# Substitutions in an antibody Fv against a bacterial YybH family protein

The target is a bacterial YybH family protein: MPANEPEQLHRLFEQAFNAGDLEALMELYEPDAALIPQPGVTVEGSDGIREALRWFLDRRGQISLDTTLSLRVGDLAYLSNRWTLTGGTMPDGSPAALGATTAEVARRQDDGSWLYVIDNAWGDQATA

The starting Fv, numbered sequentially along each chain: VH: QVQLQESGPGLVAPSQSLSITCTVSGFSLSDYIVNWVRQPPGKGLEWLGMINYAGNTDYNSALKSRLSISKDNSKSQVFLKMNSLHTDDTARYYCARGRVASLDYWGQGTTLTVSS VL: DIVLTQSPASLSASVGETVTITCRASGNIKYSLAWYQQKQGKSPQLLVYSADNLLDGVPSRFSGSGSGTQYSLKINSLQPEDFGSYYCQHNYNRKFTFGGGTKLEIK

Predicted structure:
């Protein structure tokens, strides 16, 4: 179920996440994509991305993504959204309340669909 | 290539328990969510519950006390159990694969009749 | 819980006509809406995901639209194979909810 426009990646991510659907989330990434799941940490490739996404899904919360920027130049798009994760639990049992503004790069595939290449989930946070 | 097939007892008496098996092929239960849906004769679709890749379950709130979903990844099987059957549990029971908050592949369904 | 109300419950139309089926949610579901077709005696089949994305292999005469609480499935130039029942569905907090269905019959 592909994204036909770059900003549809946000819609499909939200829907797959809230369904608890890890395989659908993985399909939104290029195999060699990079994800920053927390400030200062980069994971690369499908195995790293899968483990990071699994951690977020294990919170069993509800995510909301609201697109704040979608800028397309040819086969590349720079995207940003404001996300919040609520209603779940942190590993210590406390209520989950997470959120940030992202900085993302997507690429148009040969079939016209769009996939994440870089997903910085903490794009409004200082990094080293 | 993706297939789901339900098998169940067909006819069961009231107050007894139901067990239906969904056998899947063309995908791994360790990667996908499987949902159960039923349809009483001449009526609409009613979601019953799901089991995810990790074995966690969610159920229709109205039926939760009577339902149990489990799976065996090595056998590619998902199981639906329903206790304390009533005649209005008579329906066609489907298993379906979840994808992006939708159900992209469905089994043919198996009919359960609850009758004395 | 967010409930879905489909309208109409039944509809008669002729081959070649254009019809629209609606699905109203009791709260904002942010495009998280799917449409299914069920022909008599068959399993449901997914047509549209994420409100307006047509599944590969579904004829282009089908289209989904809507946002927030109001969604529609439009079928242009009905064909004989389009008659049957249609259901909308959303997912909220990992729980699926179906609309009551719309039966589309040949006039």
């Amino acid at each position: 179920m592909p994204a036909n426009e770059p900003e549809q990646l946000h819609r499909l991510f939200e829907q797959a996440f809230n369904a608890g659907d890890l395989e659908a989330l993985m399909e939104l990434y290029e195999p060699d994509a990079a994800l920053i799941p927390q400030p200062g940490v980069t994971v690369e490739g499908s195995d790293g991305i899968r483990e990071a996404l699994r951690w977020f899904l294990d919170r069993r919360g509800q995510i909301s993504l609201d697109t704040t920027l979608s800028l397309r130049v040819g086969d590349l798009a720079y995207l940003s959204n404001r996300w919040t994760l609520t209603g779940g639990t942190m590993p210590d049992g406390s209520p989950a309340a997470l959120g940030a503004t992202t900085a993302e790069v997507a690429r148009r595939q040969d079939d016209g669909s769009w996939l994440y290449v870089i997903d910085n989930a903490w794009g409004d946070q200082a990094t080293a | 290539q993706v297939q789901l097939q339900e098998s169940g007892p067909g006819l069961v008496a009231p107050s007894q328990s139901l067990s239906i098996t969904c056998t899947v092929s063309g995908f791994s239960l360790s990667d996908y969510i499987v949902n159960w849906v039923r349809q009483p004769p001449g009526k609409g679709l009613e979601w019953l519950g799901m089991i995810n890749y990790a074995g966690n379950t969610d159920y229709n709130s109205a039926l939760k006390s009577r339902l149990s979903i489990s799976k065996d990844n090595s056998k590619s099987q998902v199981f639906l159990k329903m206790n304390s059957l009533h005649t209005d549990d008579t329906a066609r029971y489907y298993c379906a694969r979840g994808r992006v908050a939708s159900l992209d592949y469905w089994g043919q369904g198996t009919t359960l009749t609850v009758s004395s | 819980d967010i409930v879905l109300t489909q309208s109409p419950a039944s509809l008669s139309a002729s081959v070649g006509e254009t019809v629209t089926i609606t699905c109203r949610a009791s709260g904002n579901i942010k495009y998280s809406l799917a449409w299914y077709q069920q022909k008599q005696g068959k399993s449901p089949q997914l047509l549209v995901y994420s409100a307006d994305n047509l599944l590969d292999g579904v004829p282009s005469r089908f289209s989904g639209s809507g946002s927030g609480t109001q969604y529609s499935l439009k079928i242009n130039s009905l064909q004989p194979e389009d008659f049957g029942s249609y259901y909308c569905q959303h997912n909220y907090n990992r729980k699926f909810t179906f609309g009551g269905g719309t039966k589309l019959e040949i006039k």

All structures and effects on binding described here come from computation, and none from experiment.

## Heavy-chain N56F

The heavy-chain N56F variant, set against the starting sequence, is predicted to be an equivalent binder. N56, in CDR-H2, rests against target R60, whereas the phenylalanine only grazes it. Elsewhere, heavy-chain D104 picks up target M1 and light-chain R94 picks up target N18, with no net benefit. The starting sequence remains the parent sequence, on which the next variant is built.

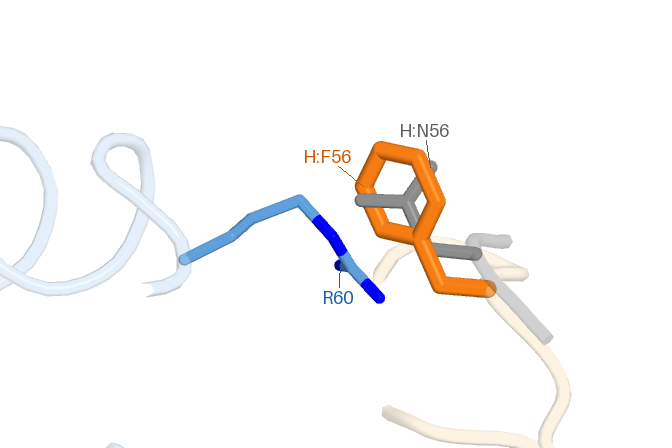
Heavy-chain N56F beside target R60, with the old side chain gray, the new one orange and target residues blue. Each close-up shows one of several predicted models, with close polar atoms joined by dashes; only those that persist from model to model count as bonds in the text.

## Light-chain Y49F

Variant light-chain Y49F behaves in the prediction as a severely compromised binder. This framework tyrosine lies against target M1 and L12 and hydrogen bonds to the backbone of target P2. With phenylalanine, the Fv cannot be placed reliably on the target. Only the hydroxyl is removed, which suggests that its hydrogen bond helps secure the target's N-terminus. Y49 stays.

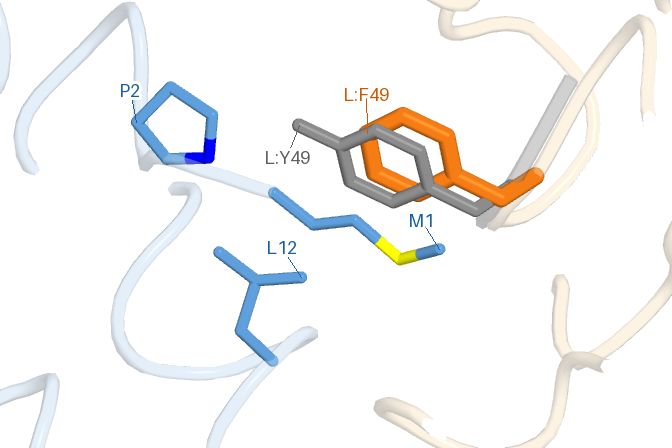
Light-chain Y49F with target M1, P2 and L12.

## Heavy-chain R99S

Heavy-chain R99S is expected to render the Fv far less potent at binding than the parent sequence. R99, in CDR-H3, contacts target M1 and forms a salt bridge with target E27. The serine variant has no dependable binding mode, plausibly because so short a side chain cannot reach both partners. It is set aside.

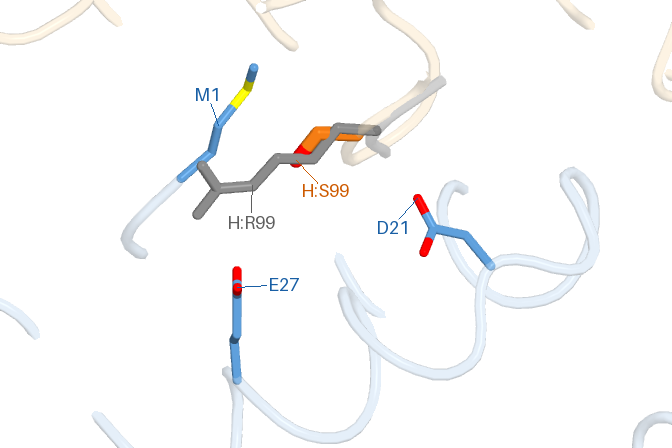
Heavy-chain R99S with target M1, D21 and E27.

## Heavy-chain D58Q + light-chain S50R

When introduced together, heavy-chain D58Q + light-chain S50R greatly impair predicted binding. In the parent sequence, heavy-chain D58 forms a salt bridge with target R60, and light-chain S50 hydrogen bonds to target R11 and Q15. Glutamine gives up the negative charge, while arginine brings bulk and positive charge next to target R11. Either could explain why the modelled complex becomes uncertain, and neither is kept.

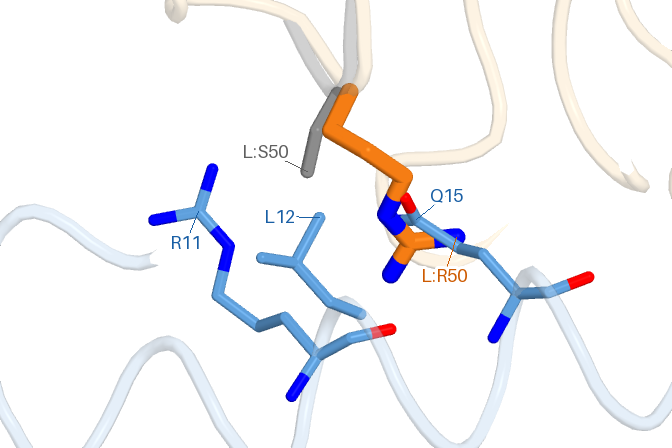
Light-chain S50R, laid onto the earlier design's pose, with target R11, L12 and Q15.

## Heavy-chain Y53R + R99G

What heavy-chain Y53R + R99G does to predicted binding is weaken it sharply. The CDR-H2 tyrosine covers target L22, a hydrophobic partner less suited to a charged arginine. Glycine at 99 leaves no side chain to meet target M1 and E27. No trustworthy complex emerges, and the pair is dropped. Since serine at 99 is damaging alone, this result says little about Y53R itself.

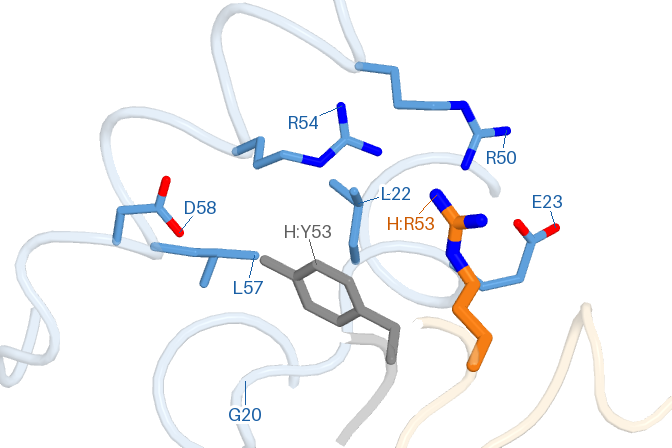
Heavy-chain Y53R with nearby target residues, including L22, E23 and R50.

## Heavy-chain A101L + light-chain N53S

The heavy-chain A101L + light-chain N53S variant, set against the parent sequence, is a much weaker binder in the model. A101, in CDR-H3, just brushes target Q15 and A19, and N53, in CDR-L2, hydrogen bonds to target N4. Leucine may crowd the target helix, or serine may be too short to keep that bond. The variant's placement is too uncertain to tell, and both are discarded.

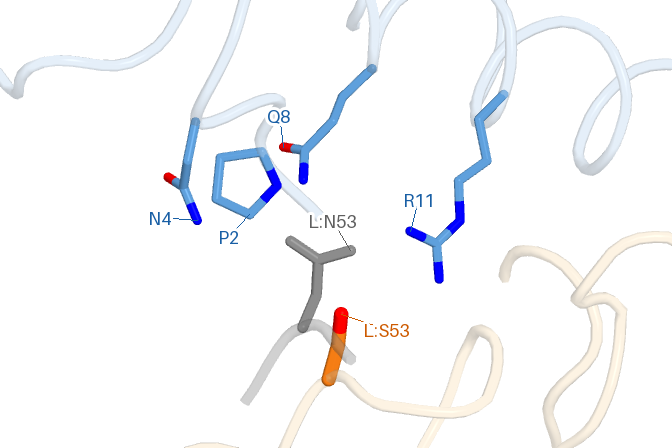
Light-chain N53S with target P2, N4, Q8 and R11.

## Light-chain Y31V + S50T

Variant light-chain Y31V + S50T is predicted to behave as a badly compromised binder. Both original residues engage target R11 and Q15: Y31, in CDR-L1, leans on R11 and bonds to Q15 through its backbone, while S50 hydrogen bonds to both. Valine and threonine branch close to the backbone and may fit this spot poorly, though their effects cannot be separated. No reliable complex forms in the model, and the parent sequence stands.

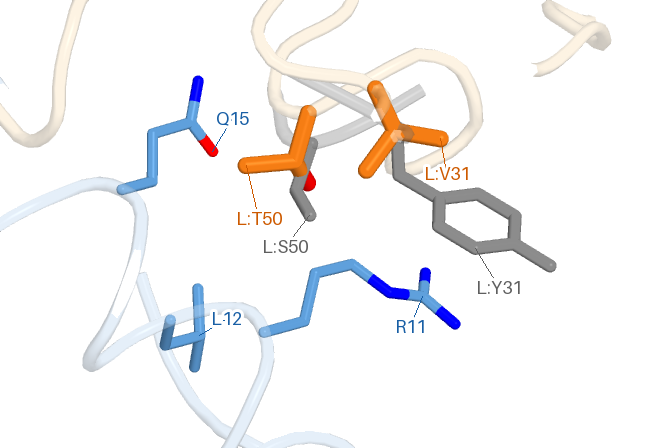
Light-chain Y31V and S50T with target R11, L12 and Q15.

## Heavy-chain D31N + S102G

Heavy-chain D31N + S102G may render the Fv less potent at binding, according to the prediction. D31, in CDR-H1, sits near the like-charged target E23, and S102 only skims target M1. Neutralizing D31 should ease repulsion, so the old contacts do not explain the loss, and the new ones cannot be assigned with confidence. Glycine might loosen CDR-H3, but it is not tested alone. Neither substitution is retained.

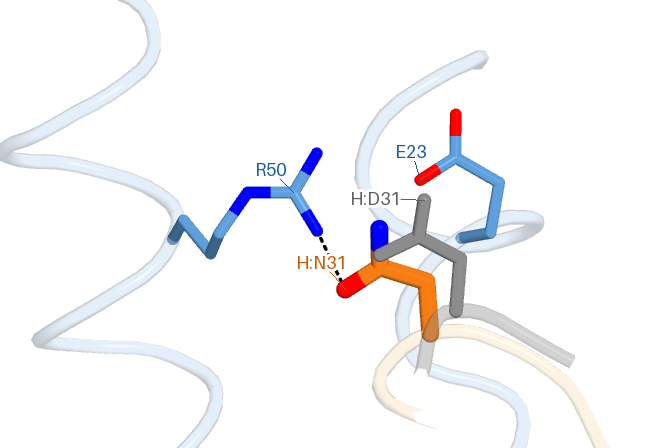
Heavy-chain D31N with target E23 and R50.

## Light-chain K30E

When introduced into the parent sequence, light-chain K30E severely impairs modelled binding. This CDR-L1 lysine forms salt bridges with target E14 and D66 and hydrogen bonds to target S64 and the backbone of L65. Glutamate would turn attraction into repulsion at this acidic site, a likely reason that the variant finds no convincing position on the target. K30 stays.

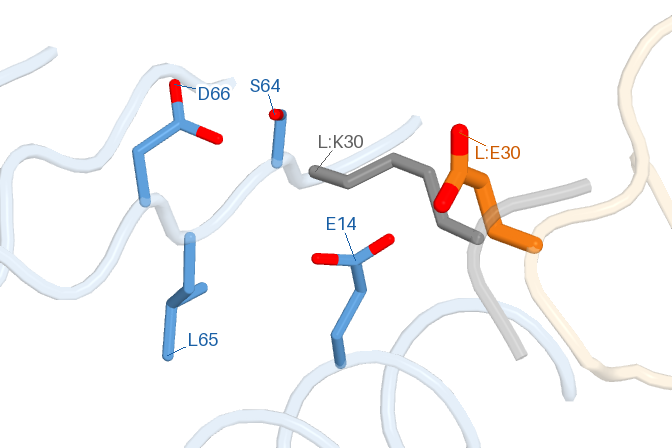
Light-chain K30E with target E14, S64, L65 and D66.

## Heavy-chain G98K

What heavy-chain G98K does to computed binding is weaken it greatly. G98, in CDR-H3, makes only glancing contact with target D21. A lysine might be expected to pair with that aspartate, yet the variant yields no dependable complex. The contacts offer no explanation, and the substitution is dropped.

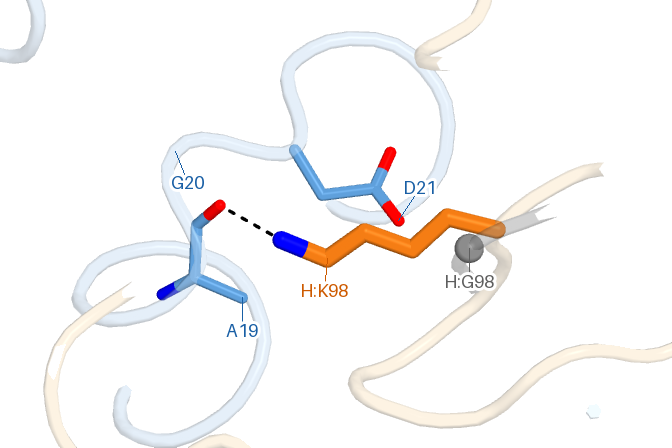
Heavy-chain G98K with target A19, G20 and D21.

## Light-chain Y31K

The light-chain Y31K variant, set against the parent sequence, is predicted to bind about equally well. Like tyrosine, lysine lies along target R11 and keeps the backbone hydrogen bond to target Q15. It also puts a positive charge near R11, perhaps offset by a new bond from the light-chain N93 backbone to target Q62. The ring appears dispensable, but with no gain the parent sequence is unchanged.

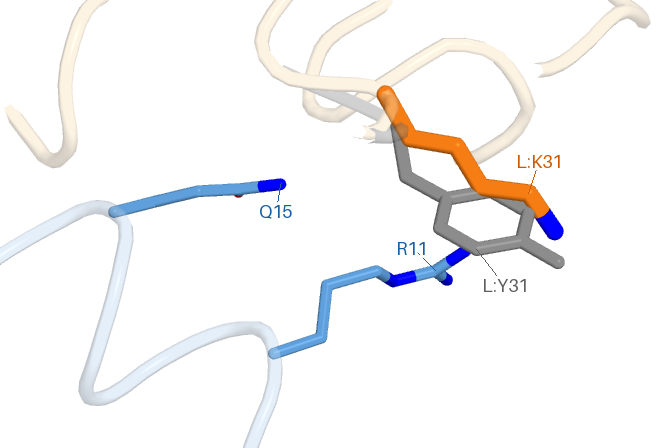
Light-chain Y31K with target R11 and Q15.

## Light-chain S50R

Variant light-chain S50R, now on its own, behaves as a heavily compromised binder in the prediction. The small CDR-L2 serine hydrogen bonds to target R11 and Q15, while the arginine variant cannot be positioned with confidence. Crowding and repulsion from R11 are plausible causes. S50R is discarded, and it could account for the earlier loss without any help from heavy-chain D58Q.

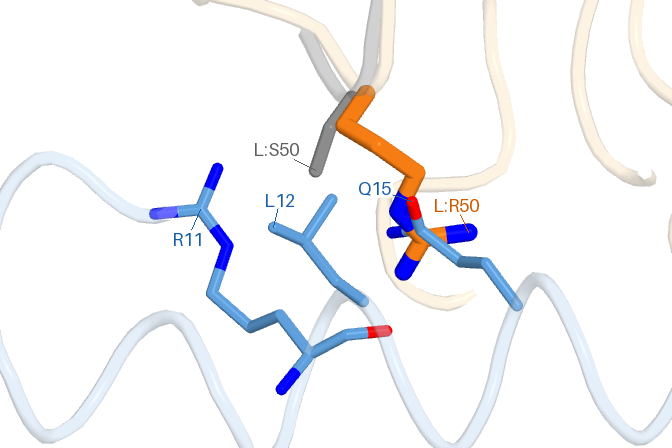
Light-chain S50R, superposed on the earlier design's pose, with target R11, L12 and Q15.

## Heavy-chain R99A

Heavy-chain R99A is predicted to render the Fv much less potent at binding than the parent sequence. A methyl group cannot replace arginine's salt bridge to target E27 and offers little surface to target M1. As with serine and glycine, no reliable complex is found, suggesting that this position needs reach. The alanine is not kept.

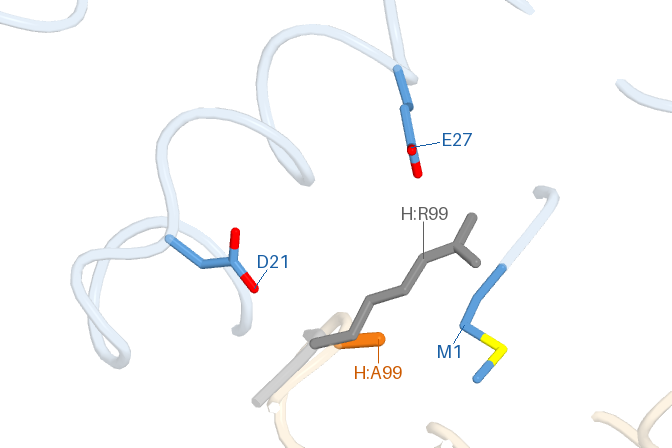
Heavy-chain R99A with target M1, D21 and E27.

## Heavy-chain D31R + G98Q

When introduced together, heavy-chain D31R + G98Q greatly improve predicted binding. At 31, a like-charge encounter with target E23 becomes a salt bridge with close packing, although the arginine also approaches the positive target R50. At 98, glutamine hydrogen bonds to the backbone of target A19, so there is room here for a side chain despite the lysine result. Heavy-chain V100 also gains contact with target Q15 and A16, and light-chain Y92 with target Q62.

Both new residues make favorable contacts, and the credit cannot be divided between them. This variant becomes the parent sequence.

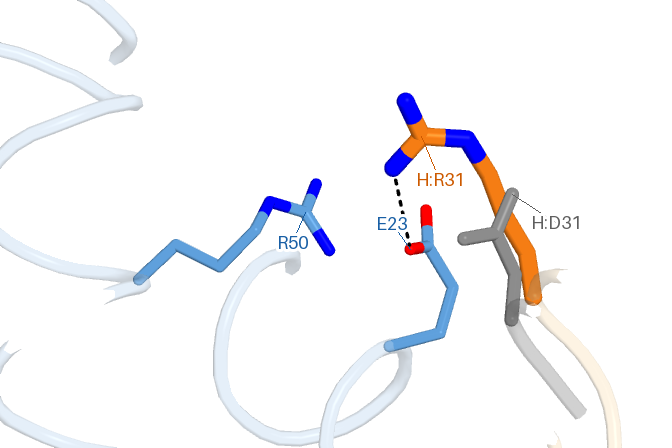
Heavy-chain D31R with target E23 and R50.

## Heavy-chain R99H

What heavy-chain R99H does to predicted binding is strengthen it, relative to the new parent sequence. Histidine keeps the contact with target M1 and trades the salt bridge to target E27 for packing and a hydrogen bond. Light-chain S50 regains hydrogen bonds to target R11, while light-chain Y92 leaves target Q62. Read alongside the small residues tried here, this suggests that reaching M1 and E27 matters more than a full charge, at least in this background. R99H is carried forward.

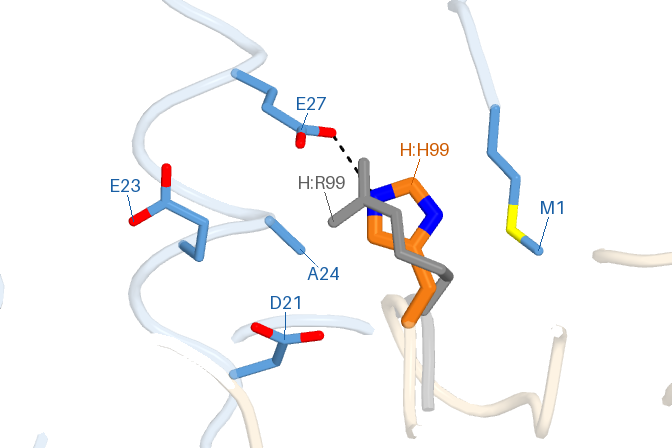
Heavy-chain R99H with target M1, D21, E23, A24 and E27.

## Light-chain S50M

The light-chain S50M variant, set against the parent sequence, is computed to be a far weaker binder. Methionine nestles against target R11, L12 and Q15, but serine's hydrogen bonds to R11 and Q15 vanish, as does that of light-chain N93 to target Q62. Added hydrophobic contact apparently cannot repay the lost polar bonds. Every replacement tried here is larger than serine, which stays.

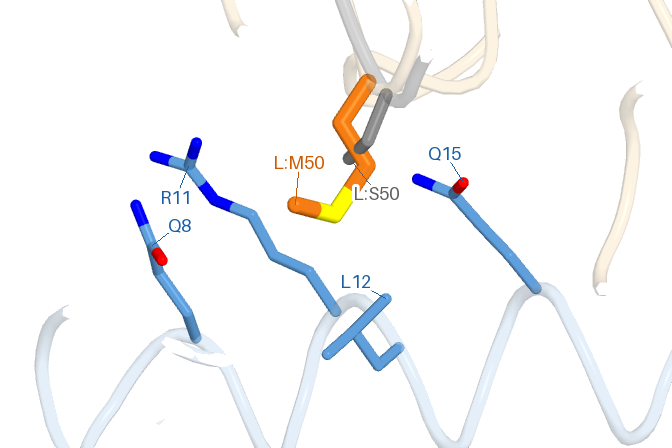
Light-chain S50M with target Q8, R11, L12 and Q15.

## Heavy-chain V100A

Variant heavy-chain V100A behaves in the model as an improved binder. Valine, in CDR-H3, touches target Q15, A16 and A24. Alanine keeps only A16 of these, along with the backbone hydrogen bond to target D21. Meanwhile, heavy-chain D104 and light-chain L46 gain contact with target M1, and light-chain Y49 recovers its bond to the backbone of target P2. The smaller residue may let the target's N-terminus settle closer. V100A is carried forward.

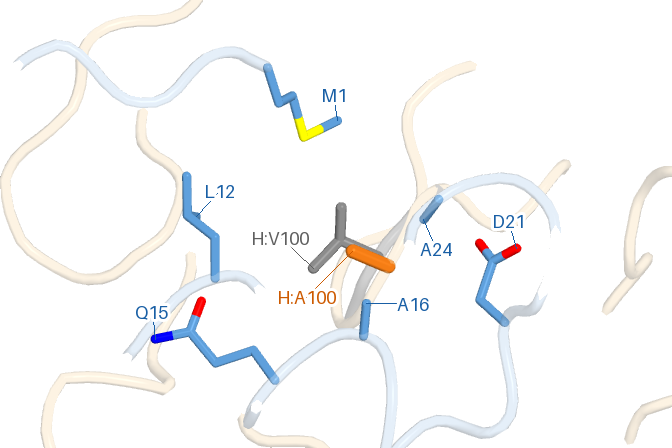
Heavy-chain V100A with target M1, L12, Q15, A16, D21 and A24.

## What this target wants from a binder

The best design carries heavy-chain D31R + G98Q + R99H + V100A and the original light chain. It is predicted to bind far better than the starting Fv, with a confidently modelled interface.

Its sequence is: VH: QVQLQESGPGLVAPSQSLSITCTVSGFSLSRYIVNWVRQPPGKGLEWLGMINYAGNTDYNSALKSRLSISKDNSKSQVFLKMNSLHTDDTARYYCARQHAASLDYWGQGTTLTVSS VL: DIVLTQSPASLSASVGETVTITCRASGNIKYSLAWYQQKQGKSPQLLVYSADNLLDGVPSRFSGSGSGTQYSLKINSLQPEDFGSYYCQHNYNRKFTFGGGTKLEIK

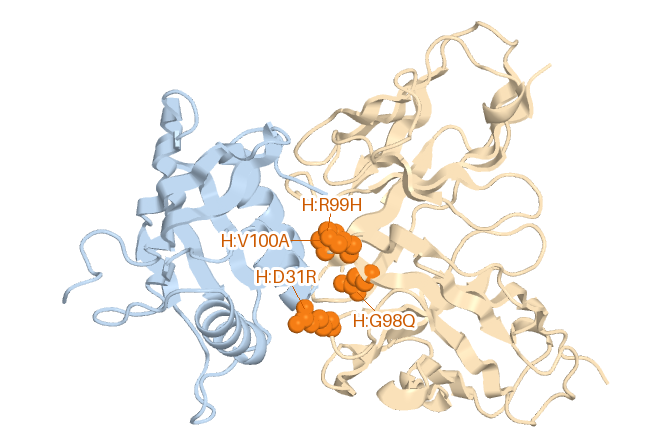
The final complex, with the target pale blue, the Fv pale orange and side chains that differ from the start as orange spheres.

On the heavy chain, the predictions favor arginine at 31 facing target E23, together with glutamine at 98 bonding to the backbone of target A19. Position 99 does best with a side chain that reaches target M1 and bonds to E27, with histidine preferred. At 100, alanine is favored over valine and keeps the backbone bond to target D21. Heavy-chain Y53 against target L22 and D58 paired with target R60 persist, though neither is tested alone.

On the light chain, they favor a positive residue at 30 for target E14 and D66, tyrosine with its hydroxyl at 49 for the target's N-terminus, and a small, polar serine at 50 for target R11 and Q15. Light-chain 31 accepts lysine and heavy-chain 56 accepts phenylalanine, without predicted gain.

The predictions argue against an acidic residue at light-chain 30, phenylalanine at light-chain 49, bulk at light-chain 50, lysine at heavy-chain 98 and very small residues at heavy-chain 99.